# Shaping a nanobody against ribosomal protein L29

A phenylalanine stands on a helical surface, with a glutamate one turn away and aliphatic side chains and lysines nearby. This site belongs to our target, 50S ribosomal protein L29 from Flavobacteriales, and the binder is a 112-residue nanobody. Every structure and outcome here is computed; none comes from an assay.

Target sequence: MAQSLTTKKEEFDFIKGDFAAEDAQEIIRHLFTKKISFHELKSFSAQIQFGKSDQDSLDRIKILKNRMSAIEKEILIAKEQSKTVRLSSKIYIELI

Starting nanobody: EVQLVESGGGLVQAGGSLRLSCVASGITTDVDGMAWYRQPPGNERDWVATIGVLFTMYADSVKGRFTVSRDNAKNTLYLQMNSLEPEDTATYYCWDLFRDIWGQGTLVTVSS

Folding the sequences together gives this model.
């Protein structure tokens, strides 16, 4: 008799709404800046303690900066066209 | 191509103040990780202060006396140094975390 694998995957809305361009910009910049700061701190701590760069953290910062810039360009287009921005993001949690 | 140029060093008496500048040539973003290091004569380069997008950090030896800040419109990093001591005598360098590049340094001499 095969055991049924029941994994509880919880899903929570993180961002869900229609926003004016200026509000969407603020939300996006805040979120990405916080993530970038996390990786900055990790990389500086490694450099100060060990004299070694944390290449994974540096790579992640680059990705985050590029992604933020790309999203901001989309929001600017919405602002120029007087359109509302729909943002949606979810957090999935699974204990493994 | 990005280059870092430090300035503002010089001779100052103990207890005095100096403000160092590090101008970045090229385009930088609002999100930058930069630091100040110093190399005392005959010694290794020591970390002084770090500025990230949401934080600053300081070496214990300079806490409360030095302040790191930046002006993104001018692509400039600053180090305000107050209550200077002879032990602060060093060549001061700025460092860009992202590009792993250093400036040429600016000499600070603190006399008794």
């Amino acid at each position: 008799m095969a055991q049924s694998l029941t994994t509880k995957k919880e899903e929570f809305d993180f961002i869900k709404g229609d926003f004016a361009a200026e509000d969407a910009q603020e939300i996006i910049r805040h979120l990405f800046t916080k993530k970038i700061s996390f990786h900055e701190l990790k990389s500086f701590s490694a450099q100060i303690q060990f004299g070694k760069s944390d290449q994974d953290s540096l790579d992640r910062i680059k990705i985050l900066k590029n992604r933020m810039s790309a999203i901001e360009k989309e929001i600017l287009i919405a602002k120029e066209q007087s359109k509302t921005v729909r943002l949606s993001s979810k957090i999935y949690i699974e204990l493994i | 191509e990005v280059q870092l140029v430090e300035s503002g060093g010089g001779l100052v008496q103990a207890g005095g103040s100096l403000r160092l500048s590090c101008v970045a040539s090229g385009i930088t973003t609002d999100v930058d990780g930069m630091a100040w290091y110093r190399q005392p004569p005959g010694n290794e380069r020591d970390w002084v202060a770090t500025i990230g997008v949401l934080f600053t950090m300081y070496a214990d030896s300079v806490k409360g006396r030095f302040t790191v800040s930046r002006d993104n419109a001018k692509n400039t990093l600053y180090l305000q140094m107050n209550s200077l001591e002879p032990e602060d005598t060093a060549t001061y360098y700025c460092w860009d975390l992202f590009r792993d590049i250093w400036g040429q340094g600016t000499l600070v001499t603190v006399s008794s």

Numbering runs sequentially along each chain, not by an antibody scheme. Edited residues always belong to the binder, and the residues they touch belong to the target. Each design is compared with the parent, the best so far, which stays in place unless a design improves on it.

## V31T and L54P

Val31 in CDR1 has no steady contact, while Leu54 in CDR2 lies against the target's Thr33, Lys34 and Ser37. What do V31T and L54P do? They are predicted to weaken binding sharply. No reliable complex emerges, perhaps because proline constrains a contacting loop.

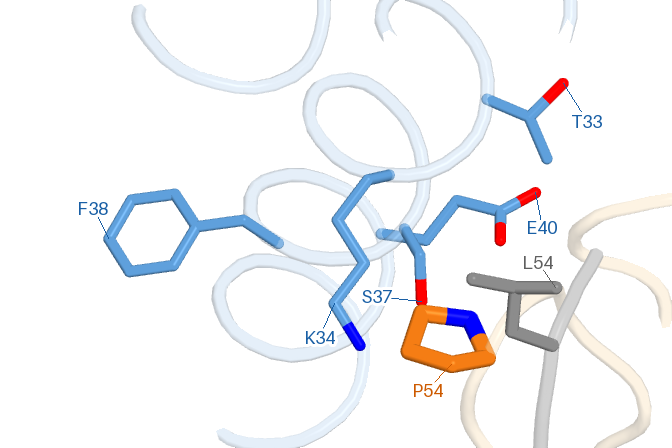
L54P is overlaid on the parent's pose near Thr33, Lys34 and Ser37, with the old side chain gray, the new orange and target residues blue. Here and below, any dashes link polar atoms that lie close in one sampled model; the text counts only contacts that most of the models share.

## D30Q, F55K and W95E

Asp30 grazes the target's Arg29, Phe55 covers Glu40, Leu41 and Phe44, and Trp95 in CDR3 meets Phe44 and Gln47. How does a design with D30Q, F55K and W95E fare? It is expected to hurt badly. Its placement is uncertain, plausibly because charges replace two rings around Phe44.

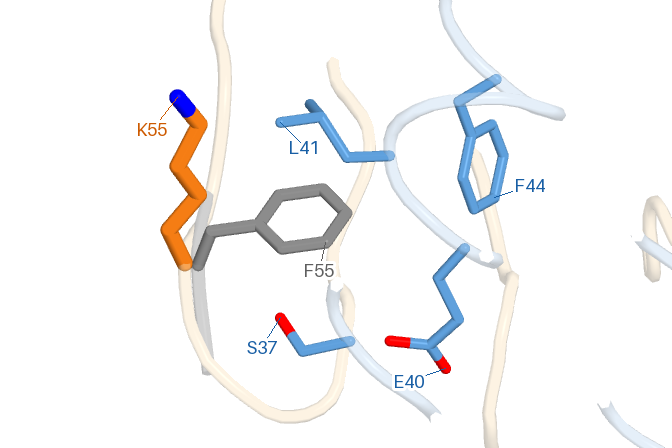
F55K is overlaid on the parent's pose beside Glu40, Leu41 and Phe44.

## G52E and F55R

Gly52 brushes the target's Glu40, which Phe55 also touches. What follows from G52E with F55R? Binding is predicted to weaken, with no dependable pose. The new glutamate may repel Glu40, and arginine may cover Leu41 and Phe44 poorly.

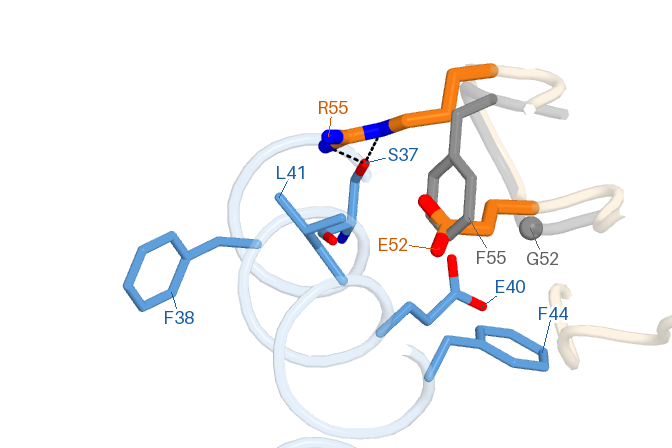
F55R and G52E are shown with Glu40, Leu41 and Phe44.

## V31F, G33N and W95R

Val31 is free of steady contacts, Gly33 hydrogen-bonds through its backbone to the target's Glu40, and Trp95 rests on Phe44 and Gln47. What of V31F, G33N and W95R? A large loss of binding is predicted. The complex is unresolved, though losing the tryptophan's broad face is again a suspect.

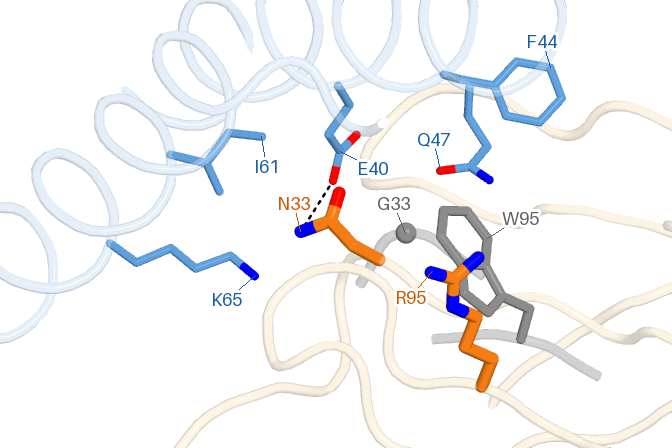
G33N and W95R appear with Glu40, Phe44 and Gln47.

## G33R and L97H

Gly33 bonds to the target's Glu40, and Leu97 in CDR3 nestles against Ser43, Phe44 and Leu58. Do G33R and L97H suit these places? They are expected to hurt greatly, leaving no credible pose. Arginine may be too bulky here, and histidine too polar.

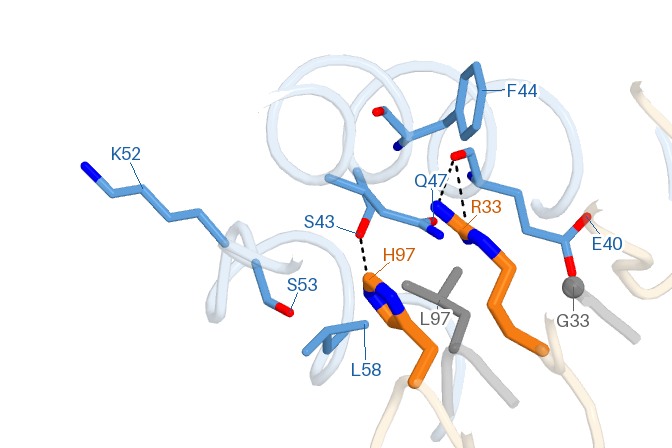
L97H and G33R appear with Glu40, Ser43, Phe44 and Leu58.

## V53I and L54D

Val53 touches the target's Thr33, Ser37 and Glu40, bonding to the last through its backbone; Leu54 touches Thr33, Lys34 and Ser37. What happens with V53I and L54D? The pair is predicted to strengthen binding, and this design becomes the parent.

Ile53 additionally reaches Ile36, and the binder's Phe55 picks up Ser37. Asp54 stays against Thr33 while forming a salt bridge with Lys34 and a hydrogen bond with Ser37. A carboxylate seems to suit this polar patch, although the two edits share the credit.

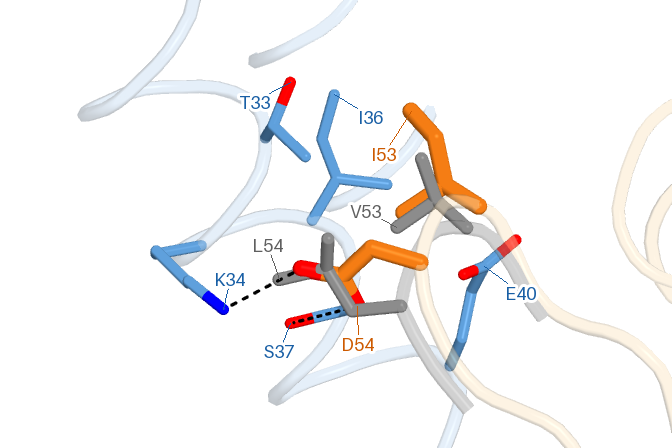
V53I and L54D are shown with Thr33, Lys34, Ile36, Ser37 and Glu40.

## D32G, I51L and F55P

Asp32 forms a salt bridge with the target's Lys65, Ile51 skims Phe44, and Phe55 spans Ser37, Glu40, Leu41 and Phe44. Where do D32G, I51L and F55P lead? Predicted binding falls steeply, and the pose is undetermined. Removing both a charge pair and a ring probably costs too much.

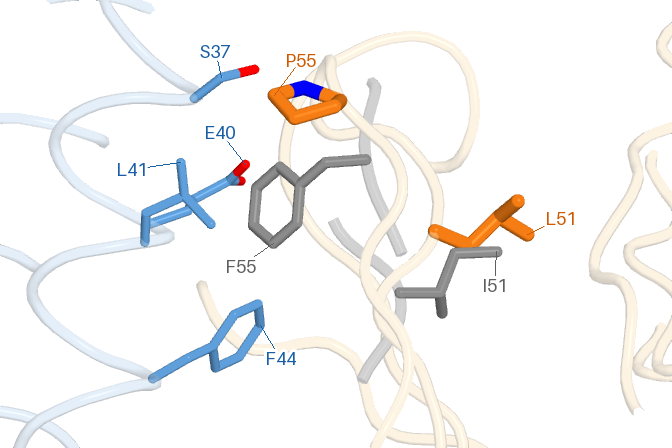
F55P and I51L appear with Ser37, Glu40, Leu41 and Phe44.

## I53Y and F98E

Ile53 contacts the target's Thr33, Ile36, Ser37 and Glu40, while Phe98 in CDR3 leans on Ile61 and Lys62. What comes of I53Y and F98E? They are expected to hurt severely. No trustworthy complex forms: tyrosine may crowd the helix, and glutamate is a poor partner for Ile61.

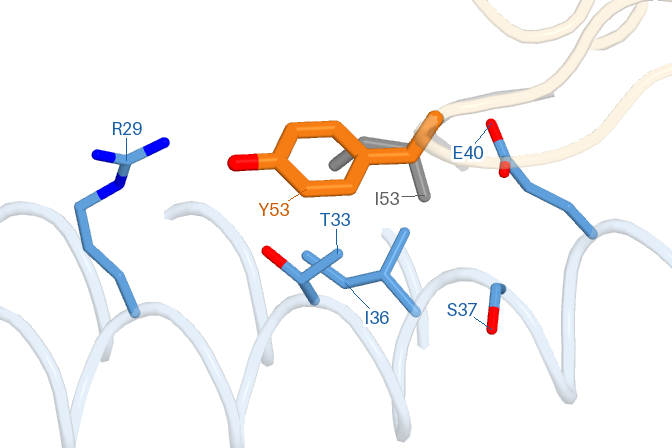
I53Y is overlaid on the parent's pose near Thr33, Ile36, Ser37 and Glu40.

## I53F and D54N

Ile53 lies along that same helix, and Asp54 pairs with the target's Lys34 and Ser37. How about I53F with D54N? Much weaker binding is predicted, without a settled pose. Another ring at 53 may not fit, and neutral asparagine cannot make the salt bridge.

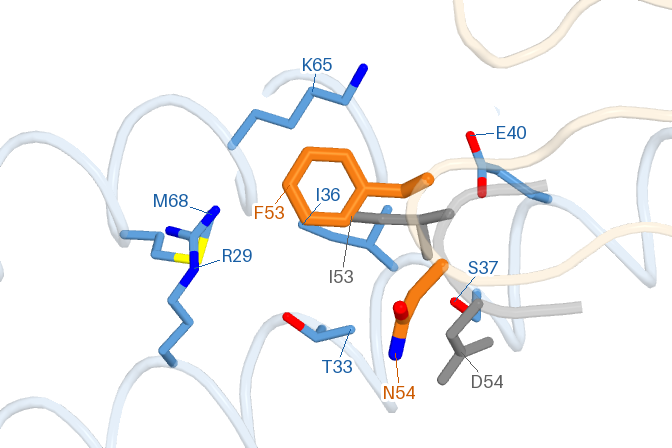
I53F and D54N are drawn with Thr33, Ile36, Ser37 and Glu40.

## T50A and I53A

Thr50 touches the target's Phe44, and Ile53 runs from Thr33 to Glu40. What if T50A and I53A shrink both? This is predicted to strengthen binding greatly, giving a new parent.

Ala50 still meets Phe44, and Ala53 keeps only its backbone bond to Glu40. The binder's Asp32 and Gly33 gain contacts with Glu40, and its Asp54 adds a backbone bond to Ser37, while its Phe98 leaves Lys62. Smaller side chains may let the loops settle closer, but neither edit is tested alone.

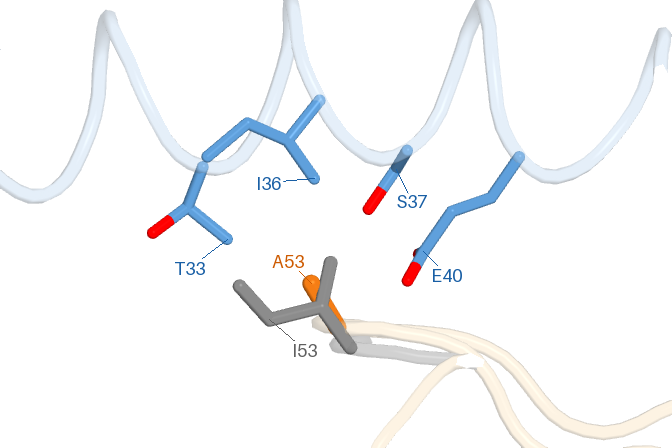
I53A is shown with Thr33, Ile36, Ser37 and Glu40.

## G33S and M57L

Gly33 bonds to the target's Glu40, and Met57 in CDR2 rests on Leu41. Do G33S and M57L matter? Predicted binding is essentially unchanged, so the parent stays.

Ser33 hydrogen-bonds to Glu40, Leu57 keeps Leu41, and the binder's Phe98 regains Lys62. Its Asp32 leaves the like-charged Glu40, but its Asp54 loses the backbone bond to Ser37. Gains and losses may cancel.

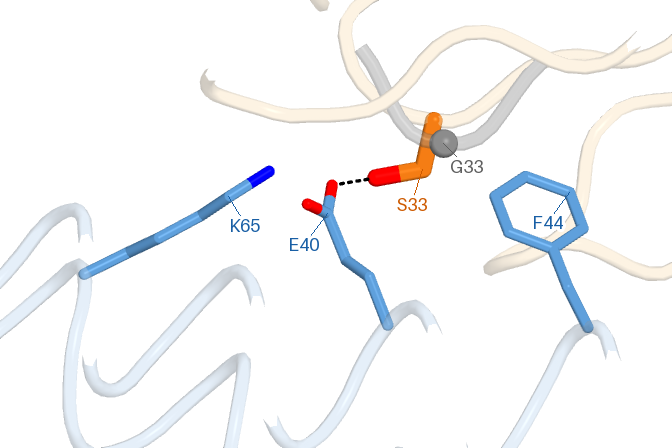
G33S appears with Glu40, Phe44 and Lys65.

## I51P and F98L

Ile51 only grazes the target's Phe44, whereas Phe98 now touches Glu40, Ile61 and Lys65. What is the effect of I51P and F98L? The pair is expected to hurt heavily, and no convincing pose remains. Proline may distort the strand entering CDR2, though this design cannot separate the edits.

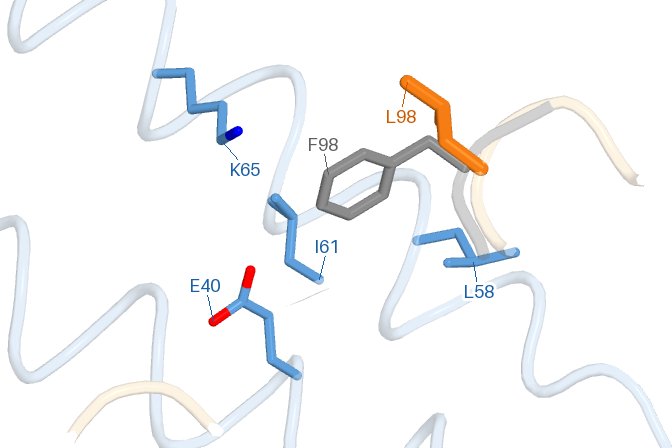
F98L is overlaid on the parent's pose beside Glu40, Ile61 and Lys65.

## G33S, M57L and F98L

Gly33 meets the target's Glu40, Met57 meets Leu41, and Phe98 meets Glu40, Ile61 and Lys65. What do G33S, M57L and F98L do together? They are expected to help, and all three pass into the new parent.

Ser33 both bonds to and presses against Glu40, Leu57 holds Leu41, and Leu98 touches just Ile61. The binder's Ala53 gains Ile36, while its Asp32 and Asp54 shed the same contacts as with G33S and M57L alone. Since that pair was neutral, F98L makes the difference in this setting, perhaps by fitting more compactly. This also points to proline as the previous design's problem.

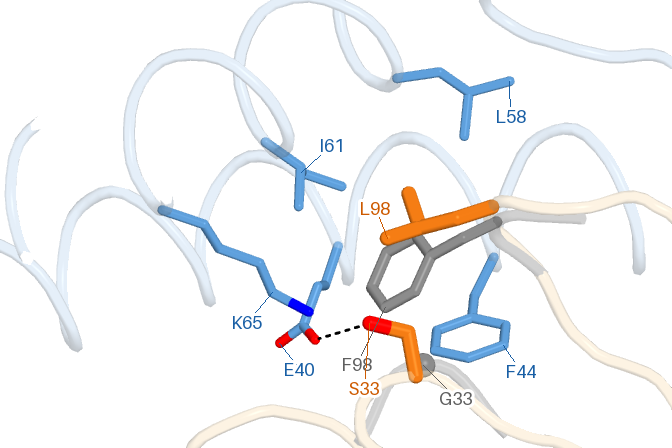
F98L and G33S are shown with Glu40, Leu58, Ile61 and Lys65.

## A50T, A53V and L97Q

Ala50 touches the target's Phe44, Ala53 meets Ile36 and Glu40, and Leu97 contacts Ser43, Phe44 and Leu58. How do A50T, A53V and L97Q compare? They are predicted to weaken binding.

Thr50 keeps Phe44, Val53 adds Thr33 and Ser37, Gln97 hydrogen-bonds to Ser43, and the binder's Leu98 gains a backbone bond to Lys62. Yet both Gln97 and the binder's Phe55 lose Phe44. The added contacts apparently cannot repay uncovering that ring.

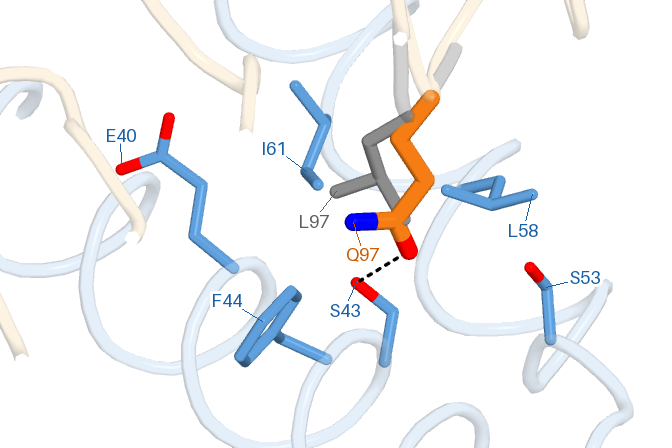
L97Q appears with Ser43, Phe44 and Leu58.

## A50D, G52N and D54N

Ala50 sits against the target's Phe44, Gly52 brushes Glu40, and Asp54 pairs with Lys34. What results from A50D, G52N and D54N? Binding is predicted to drop sharply, with no clear pose. Burying a charge beside Phe44 and losing the salt bridge could each contribute.

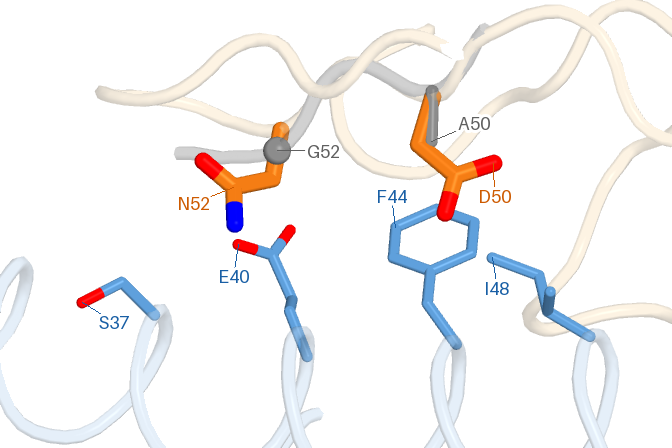
A50D and G52N are overlaid on the parent's pose near Glu40 and Phe44.

## A35Y, G52T and L97Y

Ala35 skims the target's Phe44, Gly52 skims Glu40, and Leu97 lies among Ser43, Phe44 and Leu58. Is there room for A35Y, G52T and L97Y? The design is expected to hurt a great deal. It cannot be placed reliably, and three larger side chains may overfill the interface.

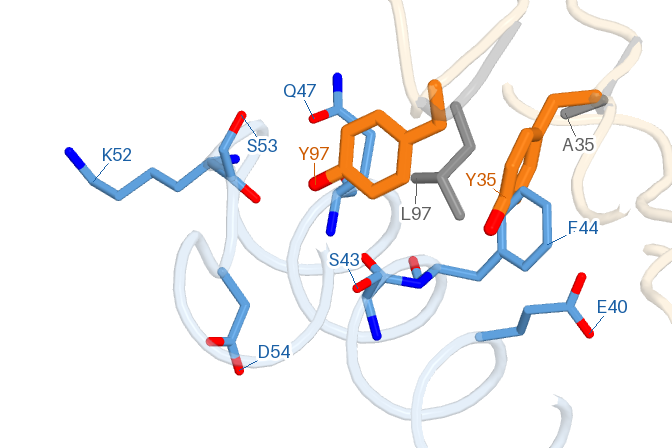
L97Y and A35Y are overlaid on the parent's pose near Ser43, Phe44 and Gln47.

## A50P and F55W

Ala50 and Phe55 both touch the target's Phe44, with Phe55 also covering Ser37, Glu40 and Leu41. What do A50P and F55W bring? Weaker binding is predicted.

Pro50 retains Phe44. Trp55 gains a hydrogen bond to Glu40 but loses Phe44, and the binder's Leu57 parts from Leu41. Here too, a polar bond seems a poor exchange for hydrophobic contact.

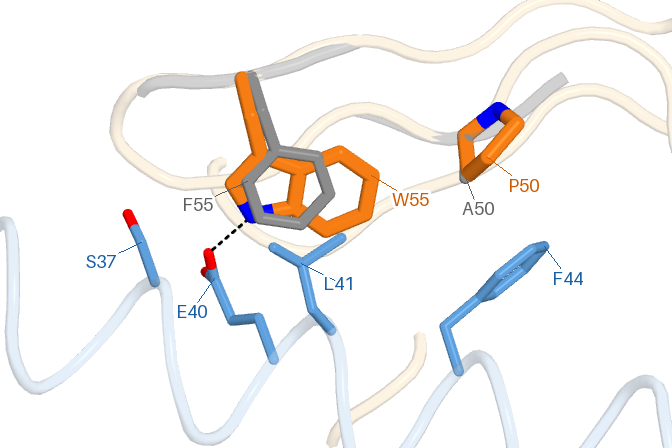
F55W and A50P are drawn with Ser37, Glu40, Leu41 and Phe44.

## D54S and L97Y

Asp54 engages the target's Thr33, Lys34 and Ser37, and Leu97 engages Ser43, Phe44 and Leu58. What happens under D54S and L97Y? They are predicted to weaken binding greatly.

Ser54 bonds to Ser37 but gives up Thr33 and the salt bridge. Tyr97 trades Ser43 and Leu58 for Glu40 and a backbone bond to Gln47, keeping Phe44. Neighbors shift, with the binder's Trp47 gaining Phe44 as its Phe55 loses it. The missing charge pair and the rearrangement are both plausible causes.

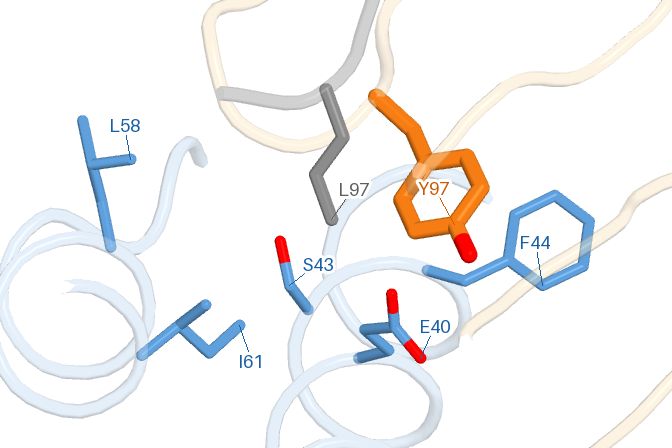
L97Y appears with Glu40, Ser43, Phe44 and Leu58.

## What this target wants

The best design carries G33S, T50A, V53A, L54D, M57L and F98L. It has a confidently modelled interface and is predicted to bind far more strongly than the start.

Final nanobody: EVQLVESGGGLVQAGGSLRLSCVASGITTDVDSMAWYRQPPGNERDWVAAIGADFTLYADSVKGRFTVSRDNAKNTLYLQMNSLEPEDTATYYCWDLLRDIWGQGTLVTVSS

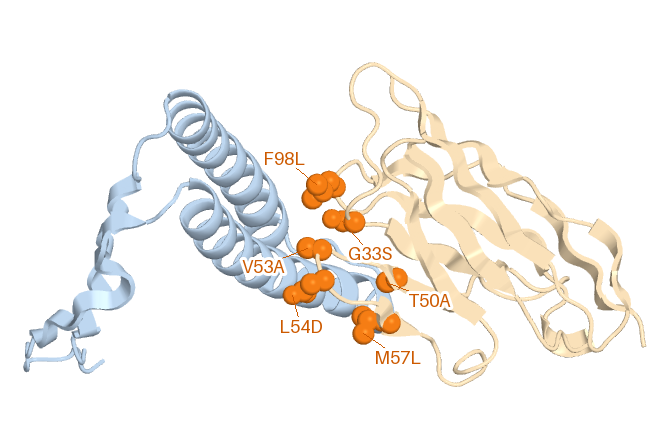
The final complex shows the target in pale blue and the binder in pale orange, with side chains that differ from the start as orange spheres.

The predictions favor a hydrophobic collar around the target's Phe44, made from the binder's Ala50, Phe55, Trp95 and Leu97. Beside it, the binder's Trp47, Leu57 and Leu98 cover the target's Ile48, Leu41 and Ile61, respectively. The target's Glu40 takes hydrogen bonds from small binder residues, Ser33 and the backbone of Ala53. The binder's Asp54 and Asp32 supply negative charges for the target's Lys34 and Lys65.

The predictions disfavor charged or polar replacements in the collar, rings at binder positions 53 and 97, anything larger than glycine at 52, prolines in and around CDR2, and removal of the aspartates at 32 and 54. Most of these warnings come from combined edits, so the individual blame is inferred. Across the designs, keeping Phe44 covered with snugly fitting side chains appears to matter more than adding contacts.